# Fitting a minibinder to a bacterial monooxygenase

The target was a bacterial antibiotic biosynthesis monooxygenase, and the starting design was an 81-residue helical minibinder.

Target sequence: MADEIAYAPGQVVTVFRSRVRPEAEAEFRALAVEMRAAAEAMPGFVDYKVYVAEDGERVSVIVFATAEHQRAWRDDPRHQEAQKAGRDRFYSAYSMQISTCTDAWSFGPR

Starting design: SSEEEEIIIRAIRILLALVKSGEIRDSPLIASIYATFVKLYALSPSDNVAETAFEAAFELYKRMTPEERAEARRITRRLLQ

This is the structural model for those sequences.
Amino acid sequence: MADEIAYAPGQVVTVFRSRVRPEAEAEFRALAVEMRAAAEAMPGFVDYKVYVAEDGERVSVIVFATAEHQRAWRDDPRHQEAQKAGRDRFYSAYSMQISTCTDAWSFGPR
Amino acid sequence: SSEEEEIIIRAIRILLALVKSGEIRDSPLIASIYATFVKLYALSPSDNVAETAFEAAFELYKRMTPEERAEARRITRRLLQ
């Protein structure tokens, strides 16, 4: 759905870059459906989108309205379990950046 | 072939619509449909099929009961192993 996402200063943006081991791709994708739904159900959820680069690197961007909301997602047991599965089995590489939005502009649907 | 992709995509959309309308109400069947959508997402060589299956799986998951979600996870694990 192209949507009316309102990005704003004060929102917390998490950028997660990863490379999924080929043998783990199927299990990773099954868990990804569940995690998308769990994140969307959290208070203060704003947006979640995944991009895949031409070289296969995945980049997910998740946005919460406030730092408190993002911390609740960080501390969610389902999310922590999924992150552990990723560290232990799914990812050959990953990095995470958590930032507070200082300025935002947009035009058109995404 | 692109015709086979179209047929599969239509089937996904019809099944999703039947669950959303209440014409499919059987919980084990709903869990199996979800697991099938996840399998298509995980394993289909077609980006169009995989993307359609993901969106349908996500829509189903949001409407499923905790019991259906648990059953679906078990089925999904069997299908992907």

The binder sat against a helical stretch of the target running from Ala26 to Glu40. From the binder's second helix, Tyr34, Val38, Tyr41 and Ala42 covered the target's Ala26, Arg29, Ala30 and Val33. From its third, Phe54, Phe58 and Tyr61 lay along target residues Val33 to Glu40, while Lys62 formed a salt bridge with Glu40. In the fourth, Arg73 paired with the target's Glu34 and Leu80 rested on its Ala26.

All structures and binding effects described here come from computer prediction, not from laboratory measurement. Each variant was built on and compared with the best design so far, called the template.

## 1. L80P

Once L80P was introduced, the design became a much weaker binder in the prediction. Leu80, near the binder's C-terminus, had packed against the target's Ala26, but with proline the binder could not be placed with confidence. Proline offers less hydrophobic reach and disrupts helices, and either effect may have mattered.

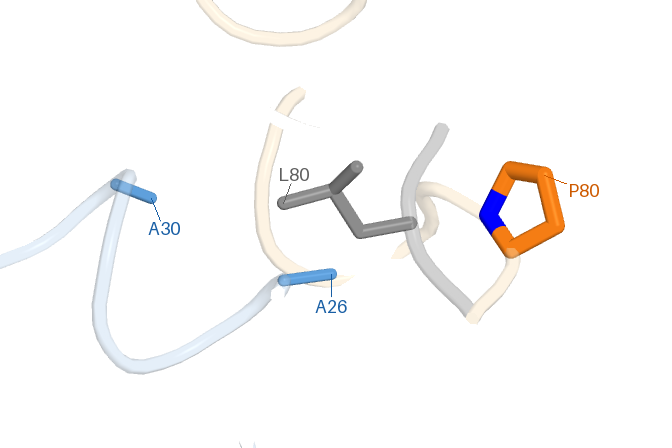
L80P near target Ala26 and Ala30, with the variant laid onto the earlier pose, the old side chain in gray, the new in orange and target residues in blue. The close-ups each come from a single predicted structure, whose polar contacts are dashed; the description keeps to bonds found in a majority of the models.

## 2. F58R

When F58R was applied, predicted binding stayed about the same. Phe58, in the third helix, had packed on the target's Arg36, Ala37 and Glu40. Arginine formed a salt bridge with Glu40 but also brought positive charge close to Arg36, so attraction and repulsion may have cancelled.

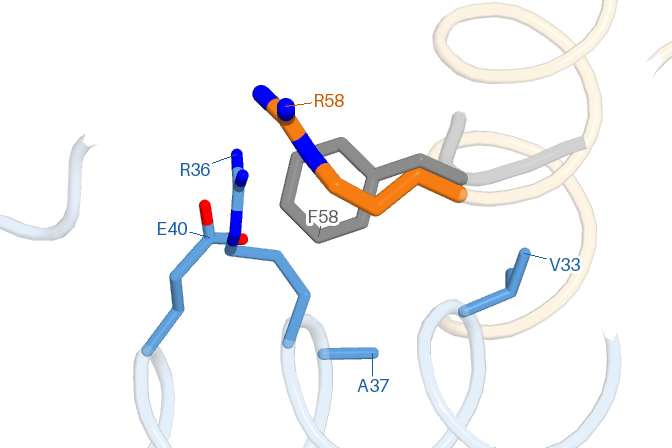
F58R beside target Val33, Arg36, Ala37 and Glu40.

## 3. L43V+L80N

In the L43V+L80N variant, the binder's modelled hold on the target was weaker. Leu43, in the second helix, had only grazed the target's Ala26, while Leu80 had packed against it. No reliable pose emerged. Polar asparagine seems a poor partner for an alanine methyl group, but the two mutations could not be judged separately.

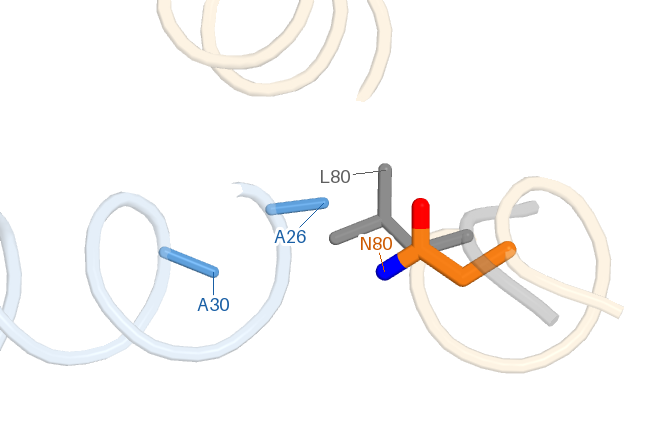
L80N near target Ala26 and Ala30.

## 4. F54E

If F54E were made, the prediction said, binding would be greatly improved. Phe54, in the third helix, had packed on the target's Val33 and Arg36. Glutamate only brushed Arg36, but the binder's neighbouring Glu55 gained a salt bridge to it. An acidic patch plausibly suited this arginine better than a bulky ring did. This variant became the template.

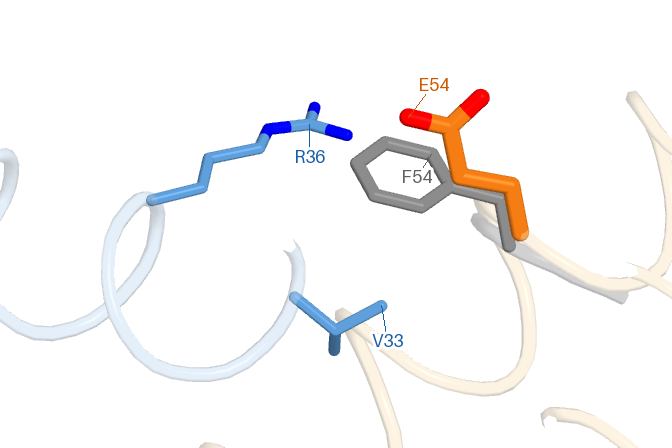
F54E beside target Val33 and Arg36.

## 5. L80H

With L80H introduced, the design was predicted to bind much more weakly. Leucine's packing on the target's Ala26 vanished, and histidine found no lasting contact in its place. Together with the earlier variants here, this suggested that the small nonpolar patch favors leucine's shape and hydrophobicity.

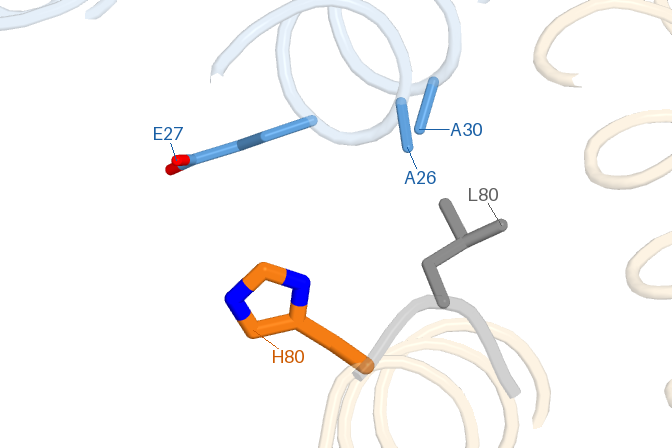
L80H near target Ala26, Glu27 and Ala30.

## 6. V38W+K62Y

When V38W+K62Y was applied, computed binding weakened, and the binder adopted a different pose. Val38 had sat on the target's Ala30, whereas tryptophan lay on Val33 and Arg36. Tyr62 traded lysine's salt bridge with Glu40 for packing on the target's Ile5, Asp47 and Arg110, with hydrogen bonds to the latter two. The larger side chains may not have fitted the original arrangement, though neither could be blamed alone.

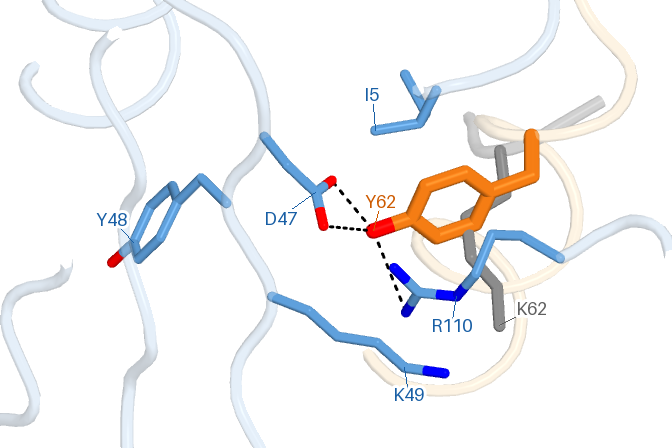
K62Y near target Ile5, Asp47 and Arg110, with the old binder laid onto the new pose.

## 7. F58V

In the F58V variant, the binder's predicted grip was stronger. Valine kept phenylalanine's packing on the target's Arg36 and Ala37, and touched Val33 instead of Glu40. The binder's Lys62 also gained packing on Ala37 and Glu40. A compact hydrophobic side chain probably let the helices nest better, without the mixed charge effects of arginine. F58V joined F54E in the template.

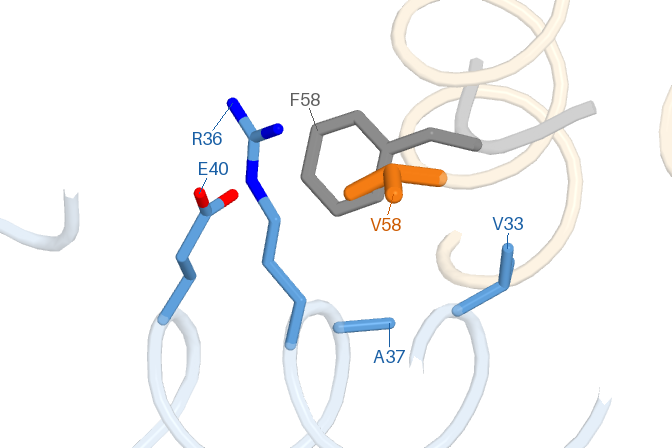
F58V beside target Val33, Arg36, Ala37 and Glu40.

## 8. L15S

Were L15S made, binding would be essentially untouched, according to the model. Position 15 lay in the binder's first helix, and neither leucine nor serine made steady contact with the target, which probably explains the indifference.

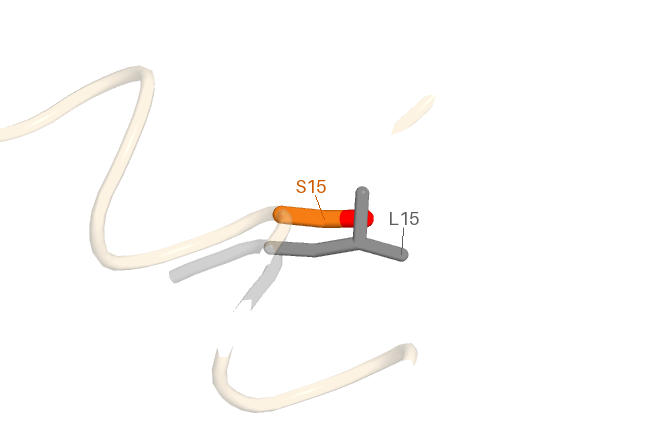
L15S, with no target residue close enough to be drawn.

## 9. K39A

Once K39A was introduced, the design was computed to be neither a tighter nor a weaker binder. Although Lys39 belonged to the second helix, it did not consistently engage the target, and neither did alanine. Its charge appeared dispensable.

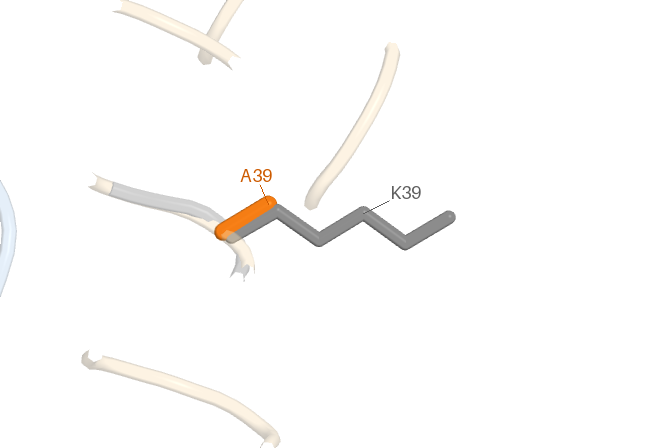
K39A, with no target residue near enough to be shown.

## 10. S44N+Y61F

When S44N+Y61F was applied, predicted binding strengthened. Position 44, in the loop after the second helix, had no steady target contact before or after. Phe61 packed on the target's Glu34 and Ala37 just as tyrosine had.

The differences arose around the target's Arg29. Its backbone hydrogen bond with the binder moved from Tyr41 to Ala42, and Pro45 replaced Ala42 in packing against it. This rearrangement may explain the gain, but the variant could not show which mutation was responsible. Both entered the template.

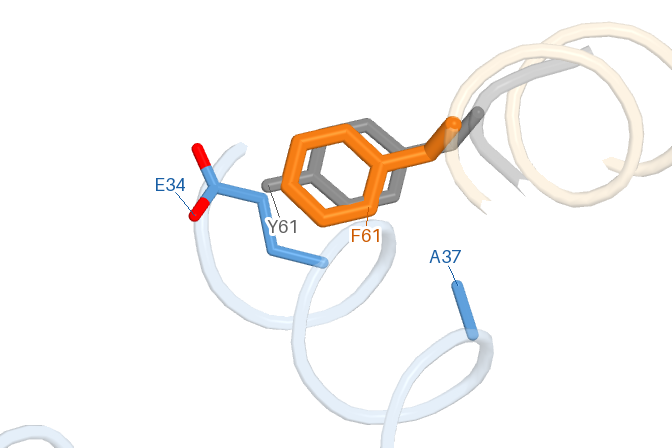
Y61F beside target Glu34 and Ala37.

## 11. P45Q

In the P45Q variant, the modelled hold was weaker. The loop's Pro45 had packed on the target's Arg29, but glutamine made no sustained contact, and the backbone hydrogen bond slipped from Ala42 back to Tyr41. Proline's rigid ring may have both shaped the loop and given the arginine a surface to lie on.

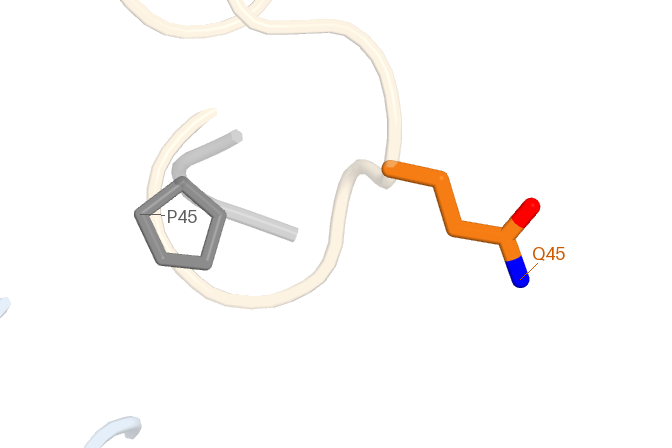
P45Q, with the old binder laid onto the new pose and no target residue close enough to be drawn.

## 12. Y34F+L80I

If Y34F+L80I were made, binding would be expected to suffer badly. Both mutations were conservative: the binder's Phe34 still packed on the target's Val33, and Ile80 on Ala26. Yet Arg29 lost its contacts with Ala42 and Pro45, hydrogen-bonding to Tyr41 instead. The retained packing did not explain so large a drop, and neither mutation was tested alone.

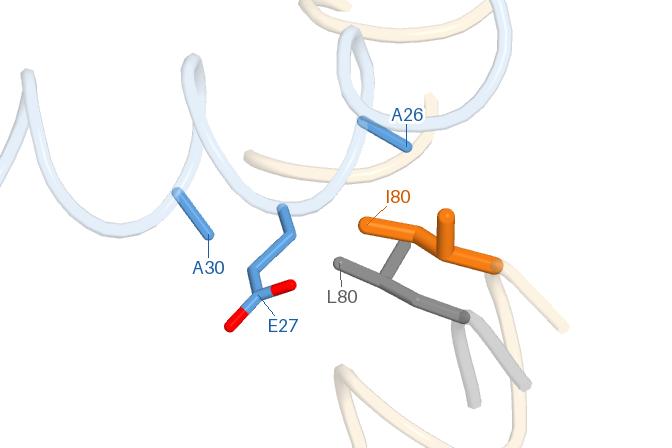
L80I near target Ala26, Glu27 and Ala30.

## 13. Y41F

With Y41F in place, the design became a weaker binder in the model. Phenylalanine kept tyrosine's packing on the target's Arg29 and Val33. However, it took over the backbone hydrogen bond from Ala42, and Pro45 lost contact with Arg29. The hydroxyl may have helped position this end of the second helix, though the contacts did not show how.

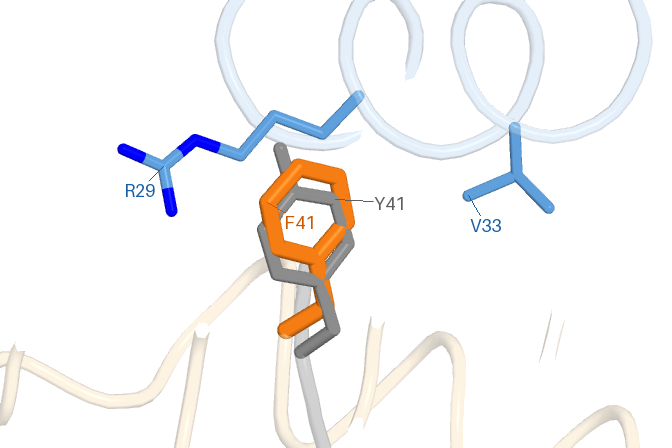
Y41F beside target Arg29 and Val33.

## 14. P45L+R69K

When P45L+R69K was applied, computed binding weakened. In the fourth helix, Arg69 had sat near the like-charged Arg78 of the target, while lysine made no steady contact. Leu45 lost proline's packing on Arg29, and although Asn44 moved against that arginine, the hydrogen bond returned to Tyr41. The resemblance to P45Q pointed to the missing proline, without ruling out a role for R69K.

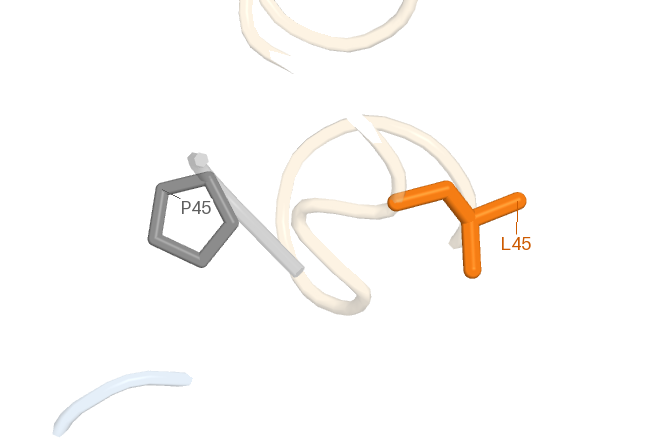
P45L, with the old binder laid onto the new pose and no target residue near enough to be shown.

## 15. A57L

In the A57L variant, the predicted hold was far weaker. Ala57, in the third helix, had only skimmed the target's Val33. Leucine packed against it, but the binder's Tyr34 lost its own contact there, and Ala42 and Pro45 lost theirs with Arg29. The added bulk probably crowded an already occupied space.

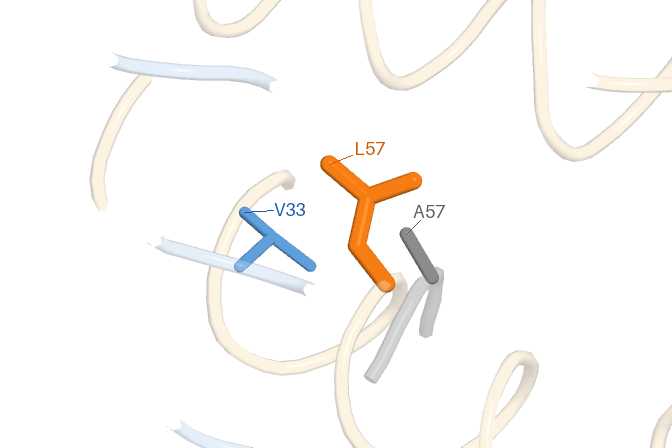
A57L beside target Val33.

## 16. Y34W

If Y34W were made, predicted binding would be severely compromised. The binder's Tyr34 had packed on the target's Val33, and tryptophan reached both Val33 and Glu34. Again, Ala42 and Pro45 lost their contacts with Arg29. The larger ring may have nudged the second helix out of its preferred seat.

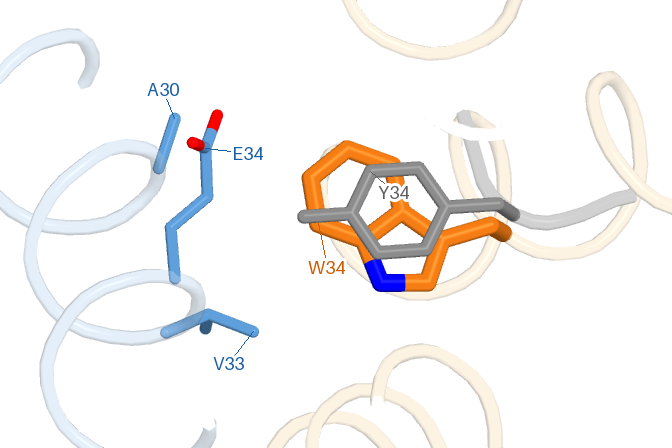
Y34W beside target Ala30, Val33 and Glu34.

## 17. V38N

Once V38N was introduced, the design was expected to bind far more weakly. Val38 had packed on the target's Ala30, whereas asparagine merely brushed Arg29, Ala30 and Val33. Ala42 lost its hydrogen bond, and a new salt bridge from the binder's Glu51 to the target's Lys49 did not compensate. A polar amide was probably ill suited to this nonpolar spot.

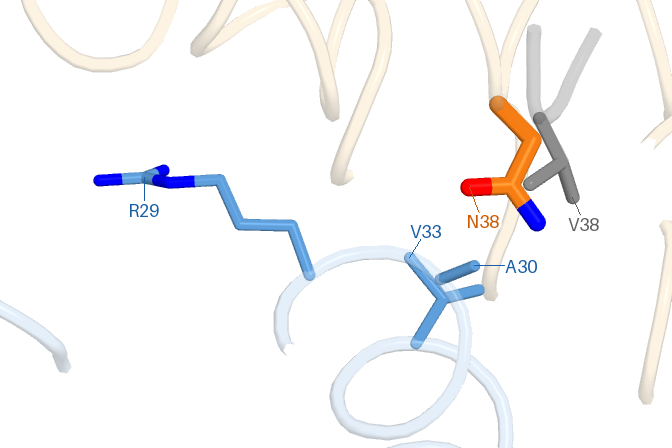
V38N beside target Arg29, Ala30 and Val33.

## 18. F61Y

When F61Y was applied, modelled binding remained about the same, and the template kept phenylalanine. Either ring packed on the target's Glu34 and Ala37. Since restoring tyrosine made little difference, the gain in variant 10 probably came from S44N, perhaps through the shape of the loop.

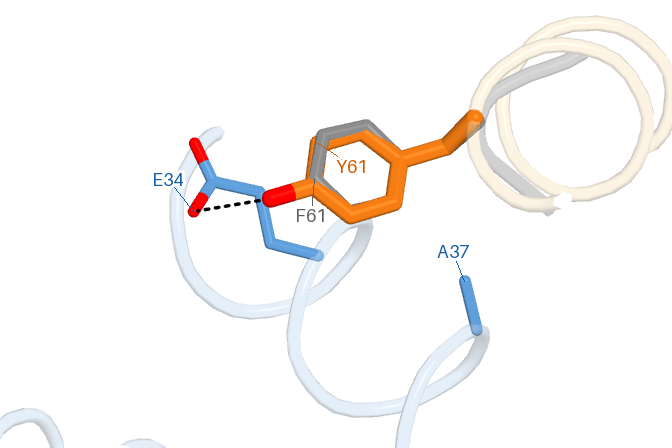
F61Y beside target Glu34 and Ala37.

## The best design

The best design carried S44N+F54E+F58V+Y61F and was predicted to bind far better than the start. Its interface was modelled with confidence, and Glu54 now formed its own salt bridge with the target's Arg36.

Final design: SSEEEEIIIRAIRILLALVKSGEIRDSPLIASIYATFVKLYALNPSDNVAETAEEAAVELFKRMTPEERAEARRITRRLLQ

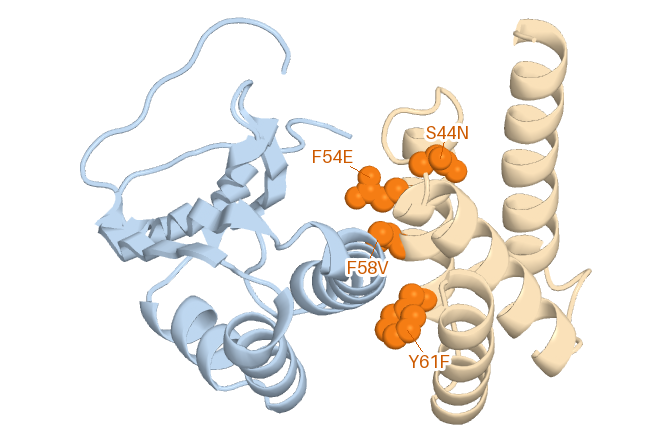
The final complex, with the target in pale blue, the binder in pale orange and the side chains that differ from the start as orange spheres.

## What this target wants

Along the target's nonpolar strip of Ala26, Ala30, Val33 and Ala37, the predictions favored closely fitted side chains: leucine at binder position 80, valine at 38 and 58, tyrosine at 34 and 41, alanine at 57, and phenylalanine or tyrosine at 61.

At the charged edges, they favored glutamate at 54, facing the target's Arg36. The best design also kept Lys62 opposite Glu40 and Arg73 opposite Glu34, though neither was tested alone. Around the target's Arg29, the preferred arrangement had Asn44 in the binder's loop, Pro45 packing on the arginine and Ala42 supplying a backbone hydrogen bond.

The predictions argued against polar residues at 38 or 80, proline at 80, extra bulk at 34 or 57, and removing either Pro45 or the hydroxyl of Tyr41. Added contacts did not help when they came with a disturbed fit around Arg29.